# Designing a nanobody against Klebsiella CdiI

A tryptophan set in a helix is the most distinctive residue of this site on CdiI, a ribonuclease toxin immunity protein from Klebsiella. The site also takes in strands and a stretch rich in acidic and aromatic residues.

Target sequence: MSEYIFEKVDCDNDPEWVVKEFFNSLNLSGNLHFGVERIVDKCGFGIEDTYCHFPDLEGSDPDFYFQGIMFGVWGGEIVVDELTGYKYTLMASEKYCLIHPEEKHKFERLMNKLTYCS

Starting nanobody: EVQLQESGGGLVQAGGSLRLSCAASGSSIRNYALGWYRQAPGKQREVVAVIYSNGNTYYVDSVKGRFTISRDNAKNTVYLQMNSLKPEDTAVYYCNVRIGFRRIGEEWGKGTLVTVSS

A model of the two together, with the target as the first chain:
Amino acid sequence: MSEYIFEKVDCDNDPEWVVKEFFNSLNLSGNLHFGVERIVDKCGFGIEDTYCHFPDLEGSDPDFYFQGIMFGVWGGEIVVDELTGYKYTLMASEKYCLIHPEEKHKFERLMNKLTYCS
Amino acid sequence: EVQLQESGGGLVQAGGSLRLSCAASGSSIRNYALGWYRQAPGKQREVVAVIYSNGNTYYVDSVKGRFTISRDNAKNTVYLQMNSLKPEDTAVYYCNVRIGFRRIGEEWGKGTLVTVSS
């Protein structure tokens, strides 16, 4: 059984590969549910080299001056629009639940919210 | 380690155009966000434009429609095309690359002076 949420990620030709590797990294560290929950709540977070952040245009910190959702891993950083970010978050949750059907109940509320955003 | 060298600054009359270049060496910039910042005398350094690895861009409101950030990954270079320049655009312009969100730190160029005369 594969341990990866997104298999065969093409870091050279997929312009959104960072988002896929972000969720793969969360899954490998056992943090997928935590990360999906944070994204649904629009709360930024970082776990070592894996991070997701939301804009703060009213603050004084230029690192948060962007529009969309920021995803990062070791070796890459991307900003995607909100619909794309929530689409990947929903995809990651669905794929995880296929691999771990016994945990589907933990994701039901989160996936329902993500469906409205996709 | 990434080293950045800006060029293209100079003296220009209001309404004129300049193109700034920032050549990177040491490592590929393909997967990282790059930005242009500026600092006018007596003011704090402020973001001007950012381009992310997927091509998404951010511009501060005062330059929208006049400035265009772009990147050429094959040349390991980021550009800032500045059109319709105004005296208030006068500043030292700095190139920046973010390598991991606040973890490895930002790398900055030495800056290039842009002076817009009336």

All structures and binding outcomes here come from computation, with nothing measured. Each variant is compared with the parent, the best design so far. Mutations are always in the nanobody, which is numbered sequentially along its chain.

## 1. Phe101→Pro

Phe101 in CDR3 packs against the target's Tyr51, His53, Asp63, Phe64 and Met70. Can proline's ring stand in?

Result: The mutation is predicted to diminish binding. No reliable pose emerges. Proline is smaller and constrains the backbone, so it probably cannot fill the same space.

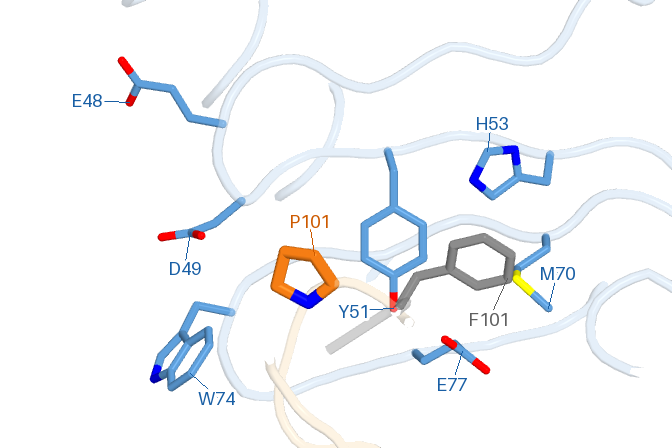
Phe101→Pro near the target's Tyr51, His53 and Met70, with the old side chain gray, the new one orange and target residues blue. Only one of the repeated predictions is pictured each time, with dashes for its possible hydrogen bonds; a bond that most other predictions lack is treated as absent in the text.

## 2. Arg98→His

Arg98 in CDR3 forms salt bridges with the target's Asp63 and Glu77. What happens with histidine?

Result: A large loss is predicted, and the binding arrangement becomes uncertain. A short, mostly uncharged ring may suit this acidic spot less than a long, flexible cation.

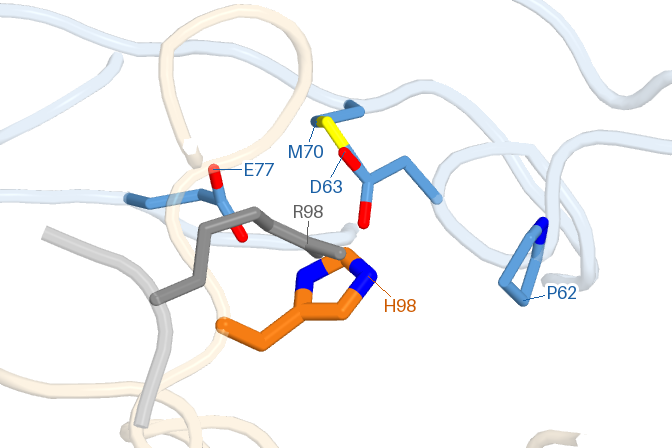
Arg98→His beside the target's Asp63 and Glu77.

## 3. Tyr32→Phe and Tyr52→His

Tyr32 in CDR1 rests on the target's Gly75, and Tyr52 in CDR2 on its Val79. How do smaller rings fare?

Result: The pair is predicted to be beneficial and becomes the parent. Phe32 still covers Gly75, while His52 hydrogen-bonds to the target backbone at Pro62 and Tyr65 and packs on Asp63 and Phe66. Nearby, the nanobody's Ser53 switches its backbone partner from Glu77 to Val79, and its Arg30 loses a salt bridge to Asp12. Histidine's new bonds may explain the gain, but neither mutation is tested alone.

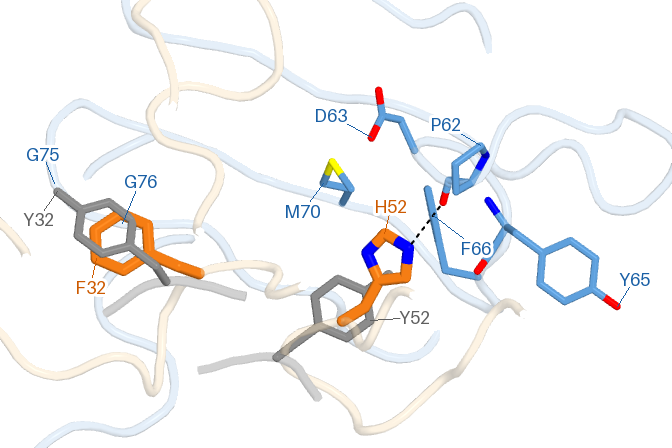
Tyr52→His and Tyr32→Phe with the target's Pro62, Tyr65, Phe66 and Gly75.

## 4. Tyr58→Ser

Tyr58 in CDR2 lies against the target's Pro62 and Tyr65. Is a hydroxyl without the ring enough?

Result: Predicted affinity is far lower, with no dependable placement of the nanobody. Aromatic rings stack well on proline and tyrosine, and serine likely leaves that surface uncovered.

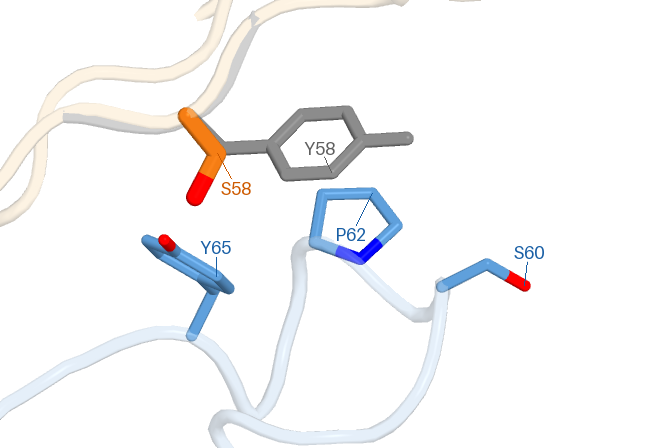
Tyr58→Ser, laid onto the parent's pose, near the target's Pro62 and Tyr65.

## 5. Asn31→Ile and Asn56→Ser

Asn31 in CDR1 hydrogen-bonds to the target's Trp17, packs on Trp17 and Gly76, and pairs backbones with Glu77. Asn56 in CDR2 touches the target's Phe66 and bonds to its Gln67 backbone. Can both amides be replaced?

Result: Together the mutations are expected to hurt badly, and the pose is unresolved. Isoleucine cannot make the side-chain bond to Trp17, a possible cause, though this variant cannot separate the two changes.

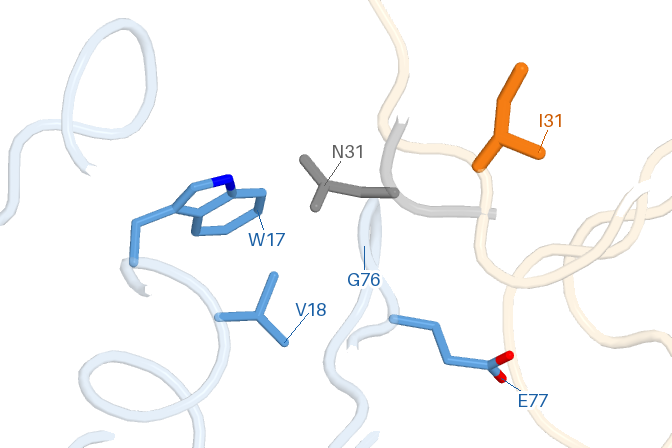
Asn31→Ile, laid onto the parent's pose, near the target's Trp17, Gly76 and Glu77.

## 6. Arg98→His

In the current parent, Arg98 packs on the target's Asp63 and forms a salt bridge with it alone. Does histidine fit this setting?

Result: It is again predicted to be strongly deleterious, leaving no trustworthy pose. The repeat suggests that histidine's mismatch does not depend on losing the Glu77 contact.

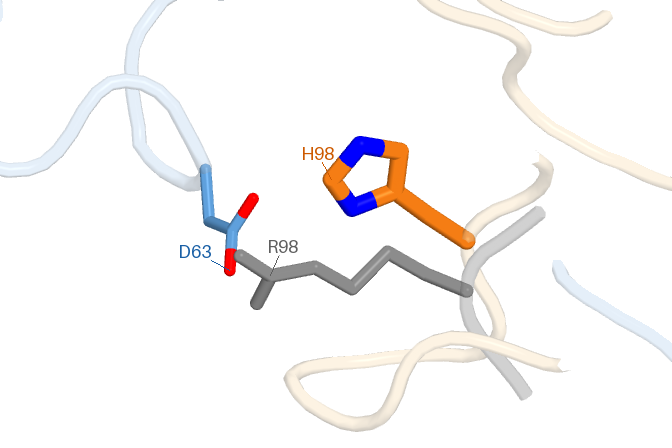
Arg98→His next to the target's Asp63.

## 7. Asn54→Asp

Asn54 in CDR2 bonds to the target's Gln67 backbone and packs on its Val79. What does a charged residue of the same shape do?

Result: Predicted binding drops sharply, and no clear complex forms. Aspartate lacks the amide's hydrogen-bond donor and brings negative charge to an acidic target; either could be responsible.

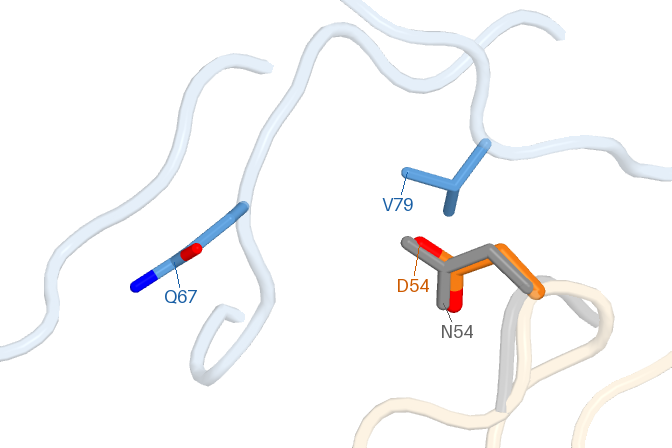
Asn54→Asp, laid onto the parent's pose, by the target's Gln67 and Val79.

## 8. Arg30→Leu and Asn31→Tyr

Arg30 in CDR1 hydrogen-bonds to the target backbone at Cys11 and Asp12, while Asn31 sits against the target's Trp17. Would greasier side chains suit this end of the site?

Result: The pair brings a large predicted loss and an uncertain pose. Leucine cannot make arginine's side-chain bonds, and tyrosine may crowd Trp17, but their shares are unknown.

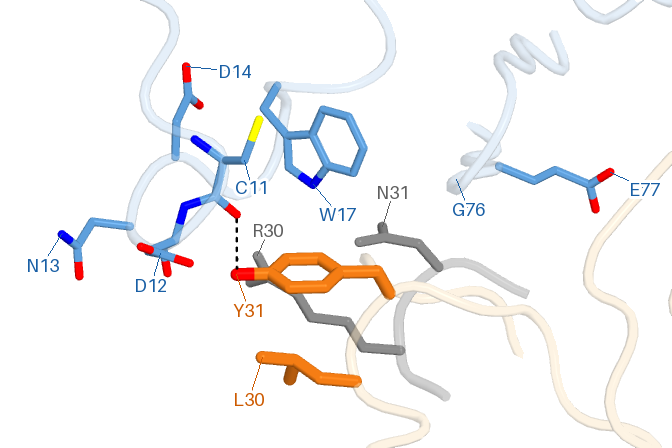
Arg30→Leu and Asn31→Tyr near the target's Cys11, Asp12 and Trp17.

## 9. Asn56→Ser

Asn56 touches the target's Phe66 and bonds to its Gln67 backbone. What does serine do on its own?

Result: It is predicted to boost binding, and this variant becomes the parent. Ser56 keeps both contacts, while the nanobody's Arg103 loses one with the target's Gly46. The contacts do not explain the gain. The outcome does point to Asn31→Ile as the likely problem in variant 5.

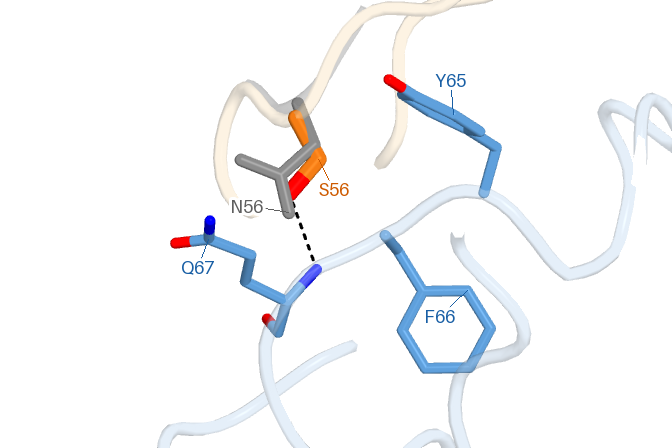
Asn56→Ser beside the target's Phe66 and Gln67.

## 10. Ser56→Phe

Ser56 now holds those contacts with the target's Phe66 and Gln67. How does an aromatic ring fare among aromatic neighbours?

Result: A large loss is predicted. Phe56 packs on the target's Leu57, Tyr65, Phe66 and Gln67 but gives up the hydrogen bond. The nanobody's Val50 also loses its packing on the target's Pro62, and His52 loses its bond there while gaining contact with Val79. The added bulk seems to unsettle CDR2, so touching more residues need not help.

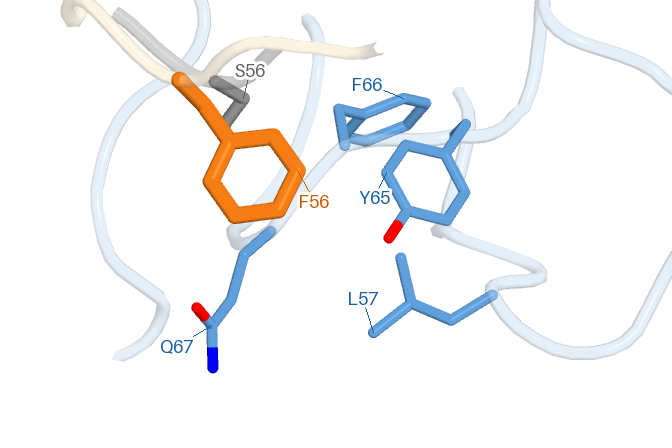
Ser56→Phe among the target's Leu57, Tyr65, Phe66 and Gln67.

## 11. Thr57→Ser

Thr57 in CDR2 only grazes the target's Tyr65. Does removing a methyl group matter here?

Result: Predicted affinity is higher, and Ser57 is carried forward. It makes the same marginal contact, so the interface offers no clear explanation.

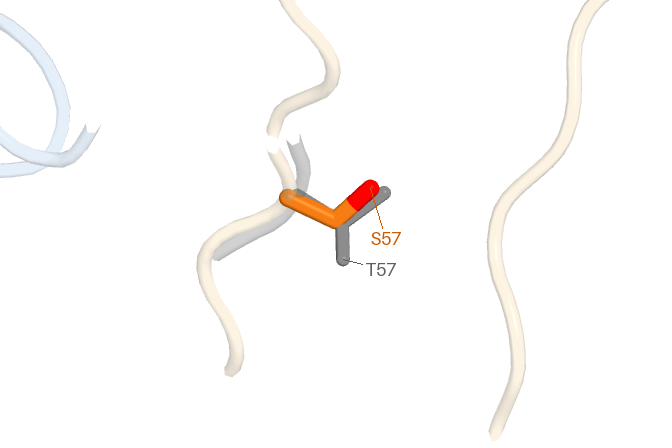
Thr57→Ser, with no target residue close enough to be drawn.

## 12. Asn31→Thr and Arg103→Leu

Asn31 both bonds to and packs on the target's Trp17, whereas Arg103 in CDR3 has no stable partner. What follows when both change?

Result: The combination is predicted to be deleterious. Thr31 packs on the target's Trp17, Val18 and Gly76 and keeps the backbone pairing with Glu77, but the bond to Trp17 disappears. Leu103 touches the target's Asp49, and the nanobody's Phe101 and Ile104 gain contacts with Tyr51 and Trp74, respectively. The missing bond may matter, as may the lost positive charge.

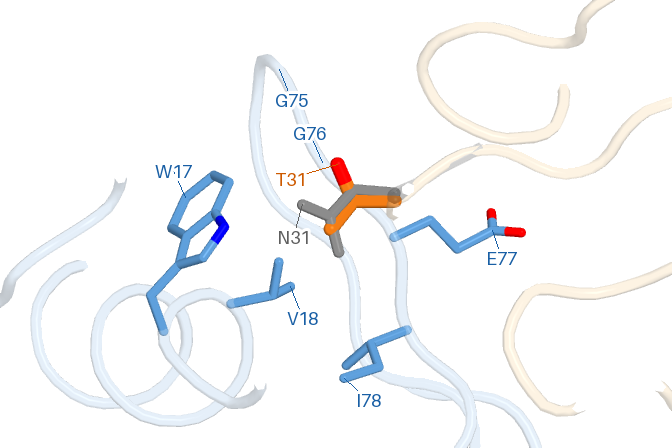
Asn31→Thr near the target's Trp17, Val18 and Gly76.

## 13. Phe32→Glu

Phe32 covers the target's Gly75. Can a flexible acid take its place?

Result: Glutamate is expected to hurt greatly, and the model settles on no convincing pose. Glycine exposes flat backbone that probably suits a ring, as in both the tyrosine and phenylalanine designs, better than a carboxylate.

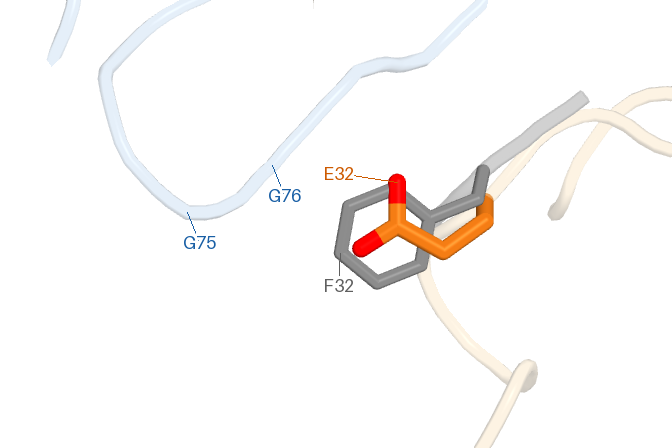
Phe32→Glu by the target's Gly75 and Gly76.

## 14. Arg98→Lys and Ile104→Asp

Arg98 forms a salt bridge with the target's Asp63, and Ile104 in CDR3 has no lasting contact. How does this pair of charged replacements fare?

Result: The variant is predicted to be neutral, so the parent stays. Lys98 only brushes Asp63, and Asp104 finds no steady partner. A flexible positive side chain may suffice at 98 without a firm salt bridge, although the two mutations could offset each other.

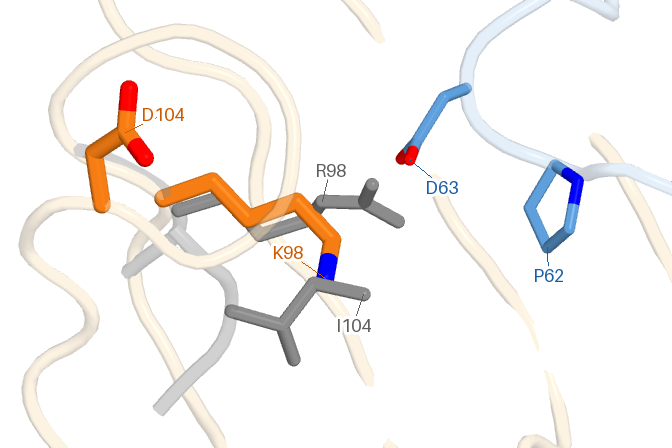
Arg98→Lys and Ile104→Asp, with the target's Pro62 and Asp63.

## 15. Tyr58→Ile

In this parent, Tyr58 bonds to the target's Ser60 backbone and packs on Ser60, Pro62 and Tyr65. Will a branched hydrophobic residue serve?

Result: Predicted affinity falls steeply, and the docking is unreliable. Isoleucine has neither the flat face nor the distant hydroxyl that this patch appears to favor.

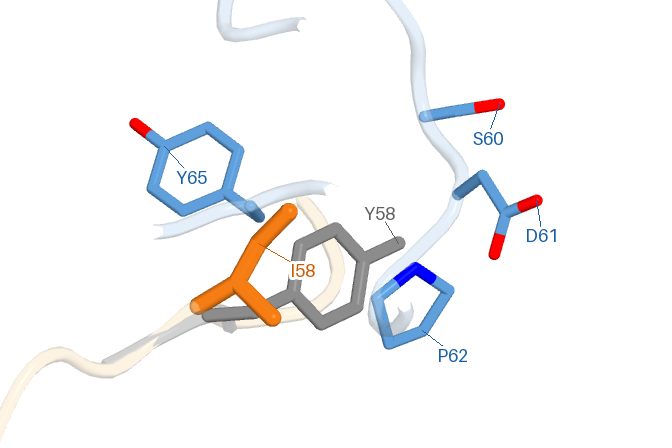
Tyr58→Ile, laid onto the parent's pose, near the target's Ser60, Pro62 and Tyr65.

## 16. Asn31→Ser

Asn31 bonds to the target's Trp17 and Glu77 and packs on Trp17 and Gly76. Can a smaller polar residue do the same?

Result: Serine is predicted to diminish binding. It keeps both hydrogen bonds but loses the packing, while the nanobody's Ser53 gains contact with the target's Ile78. Threonine kept the packing and lost the Trp17 bond, so asparagine's advantage may be that it provides both.

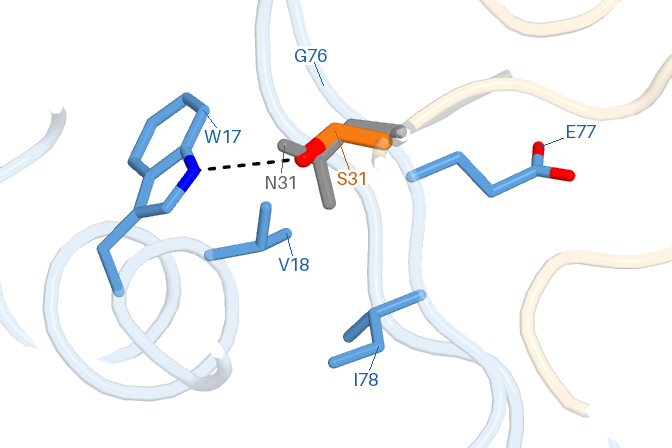
Asn31→Ser beside the target's Trp17, Gly76 and Glu77.

## 17. Tyr58→Leu

Tyr58 spans the target's Ser60, Pro62 and Tyr65. Does leucine, branching farther from the backbone, behave differently from isoleucine?

Result: Leucine also gives a large predicted loss, with no well-defined pose. Alongside serine and isoleucine, it suggests that neither a hydroxyl nor hydrophobicity alone replaces tyrosine.

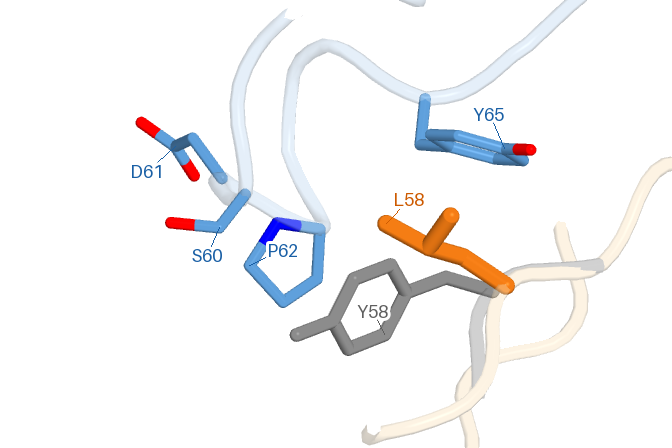
Tyr58→Leu, laid onto the parent's pose, near the target's Ser60, Pro62 and Tyr65.

## What the target favors

The best design is variant 11, carrying Tyr32→Phe, Tyr52→His, Asn56→Ser and Thr57→Ser. Its interface is modelled with confidence, and its predicted binding is far better than the starting design's.

Final nanobody: EVQLQESGGGLVQAGGSLRLSCAASGSSIRNFALGWYRQAPGKQREVVAVIHSNGSSYYVDSVKGRFTISRDNAKNTVYLQMNSLKPEDTAVYYCNVRIGFRRIGEEWGKGTLVTVSS

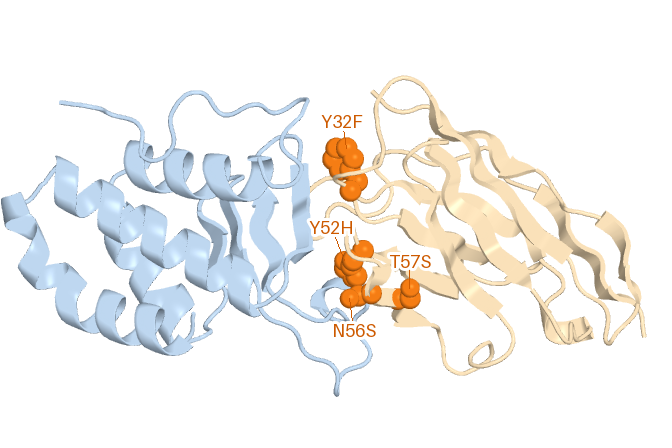
The final complex, with the target pale blue, the nanobody pale orange and side chains that differ from the start as orange spheres.

The predictions favor aromatic rings at three nanobody positions: Phe32 over the target's Gly75, Tyr58 on its Pro62 and Tyr65, and Phe101 against its Tyr51, His53, Phe64 and Met70.

They also favor compact polar residues that can hydrogen-bond. The nanobody's Asn31 meets the target's Trp17, while its His52, Ser53, Asn54 and Ser56 bond to target backbone at Pro62, Val79 and Gln67. Serine is preferred to threonine at 57, for unclear reasons.

Long, positive side chains appear to suit the acidic stretch, with the nanobody's Arg98 facing the target's Asp63 and its Arg102 facing Asp61, although 102 is never varied.

The predictions argue against acids at 32 or 54, a bulky ring at 56, histidine at 98, proline at 101, and giving up Asn31 or Tyr58.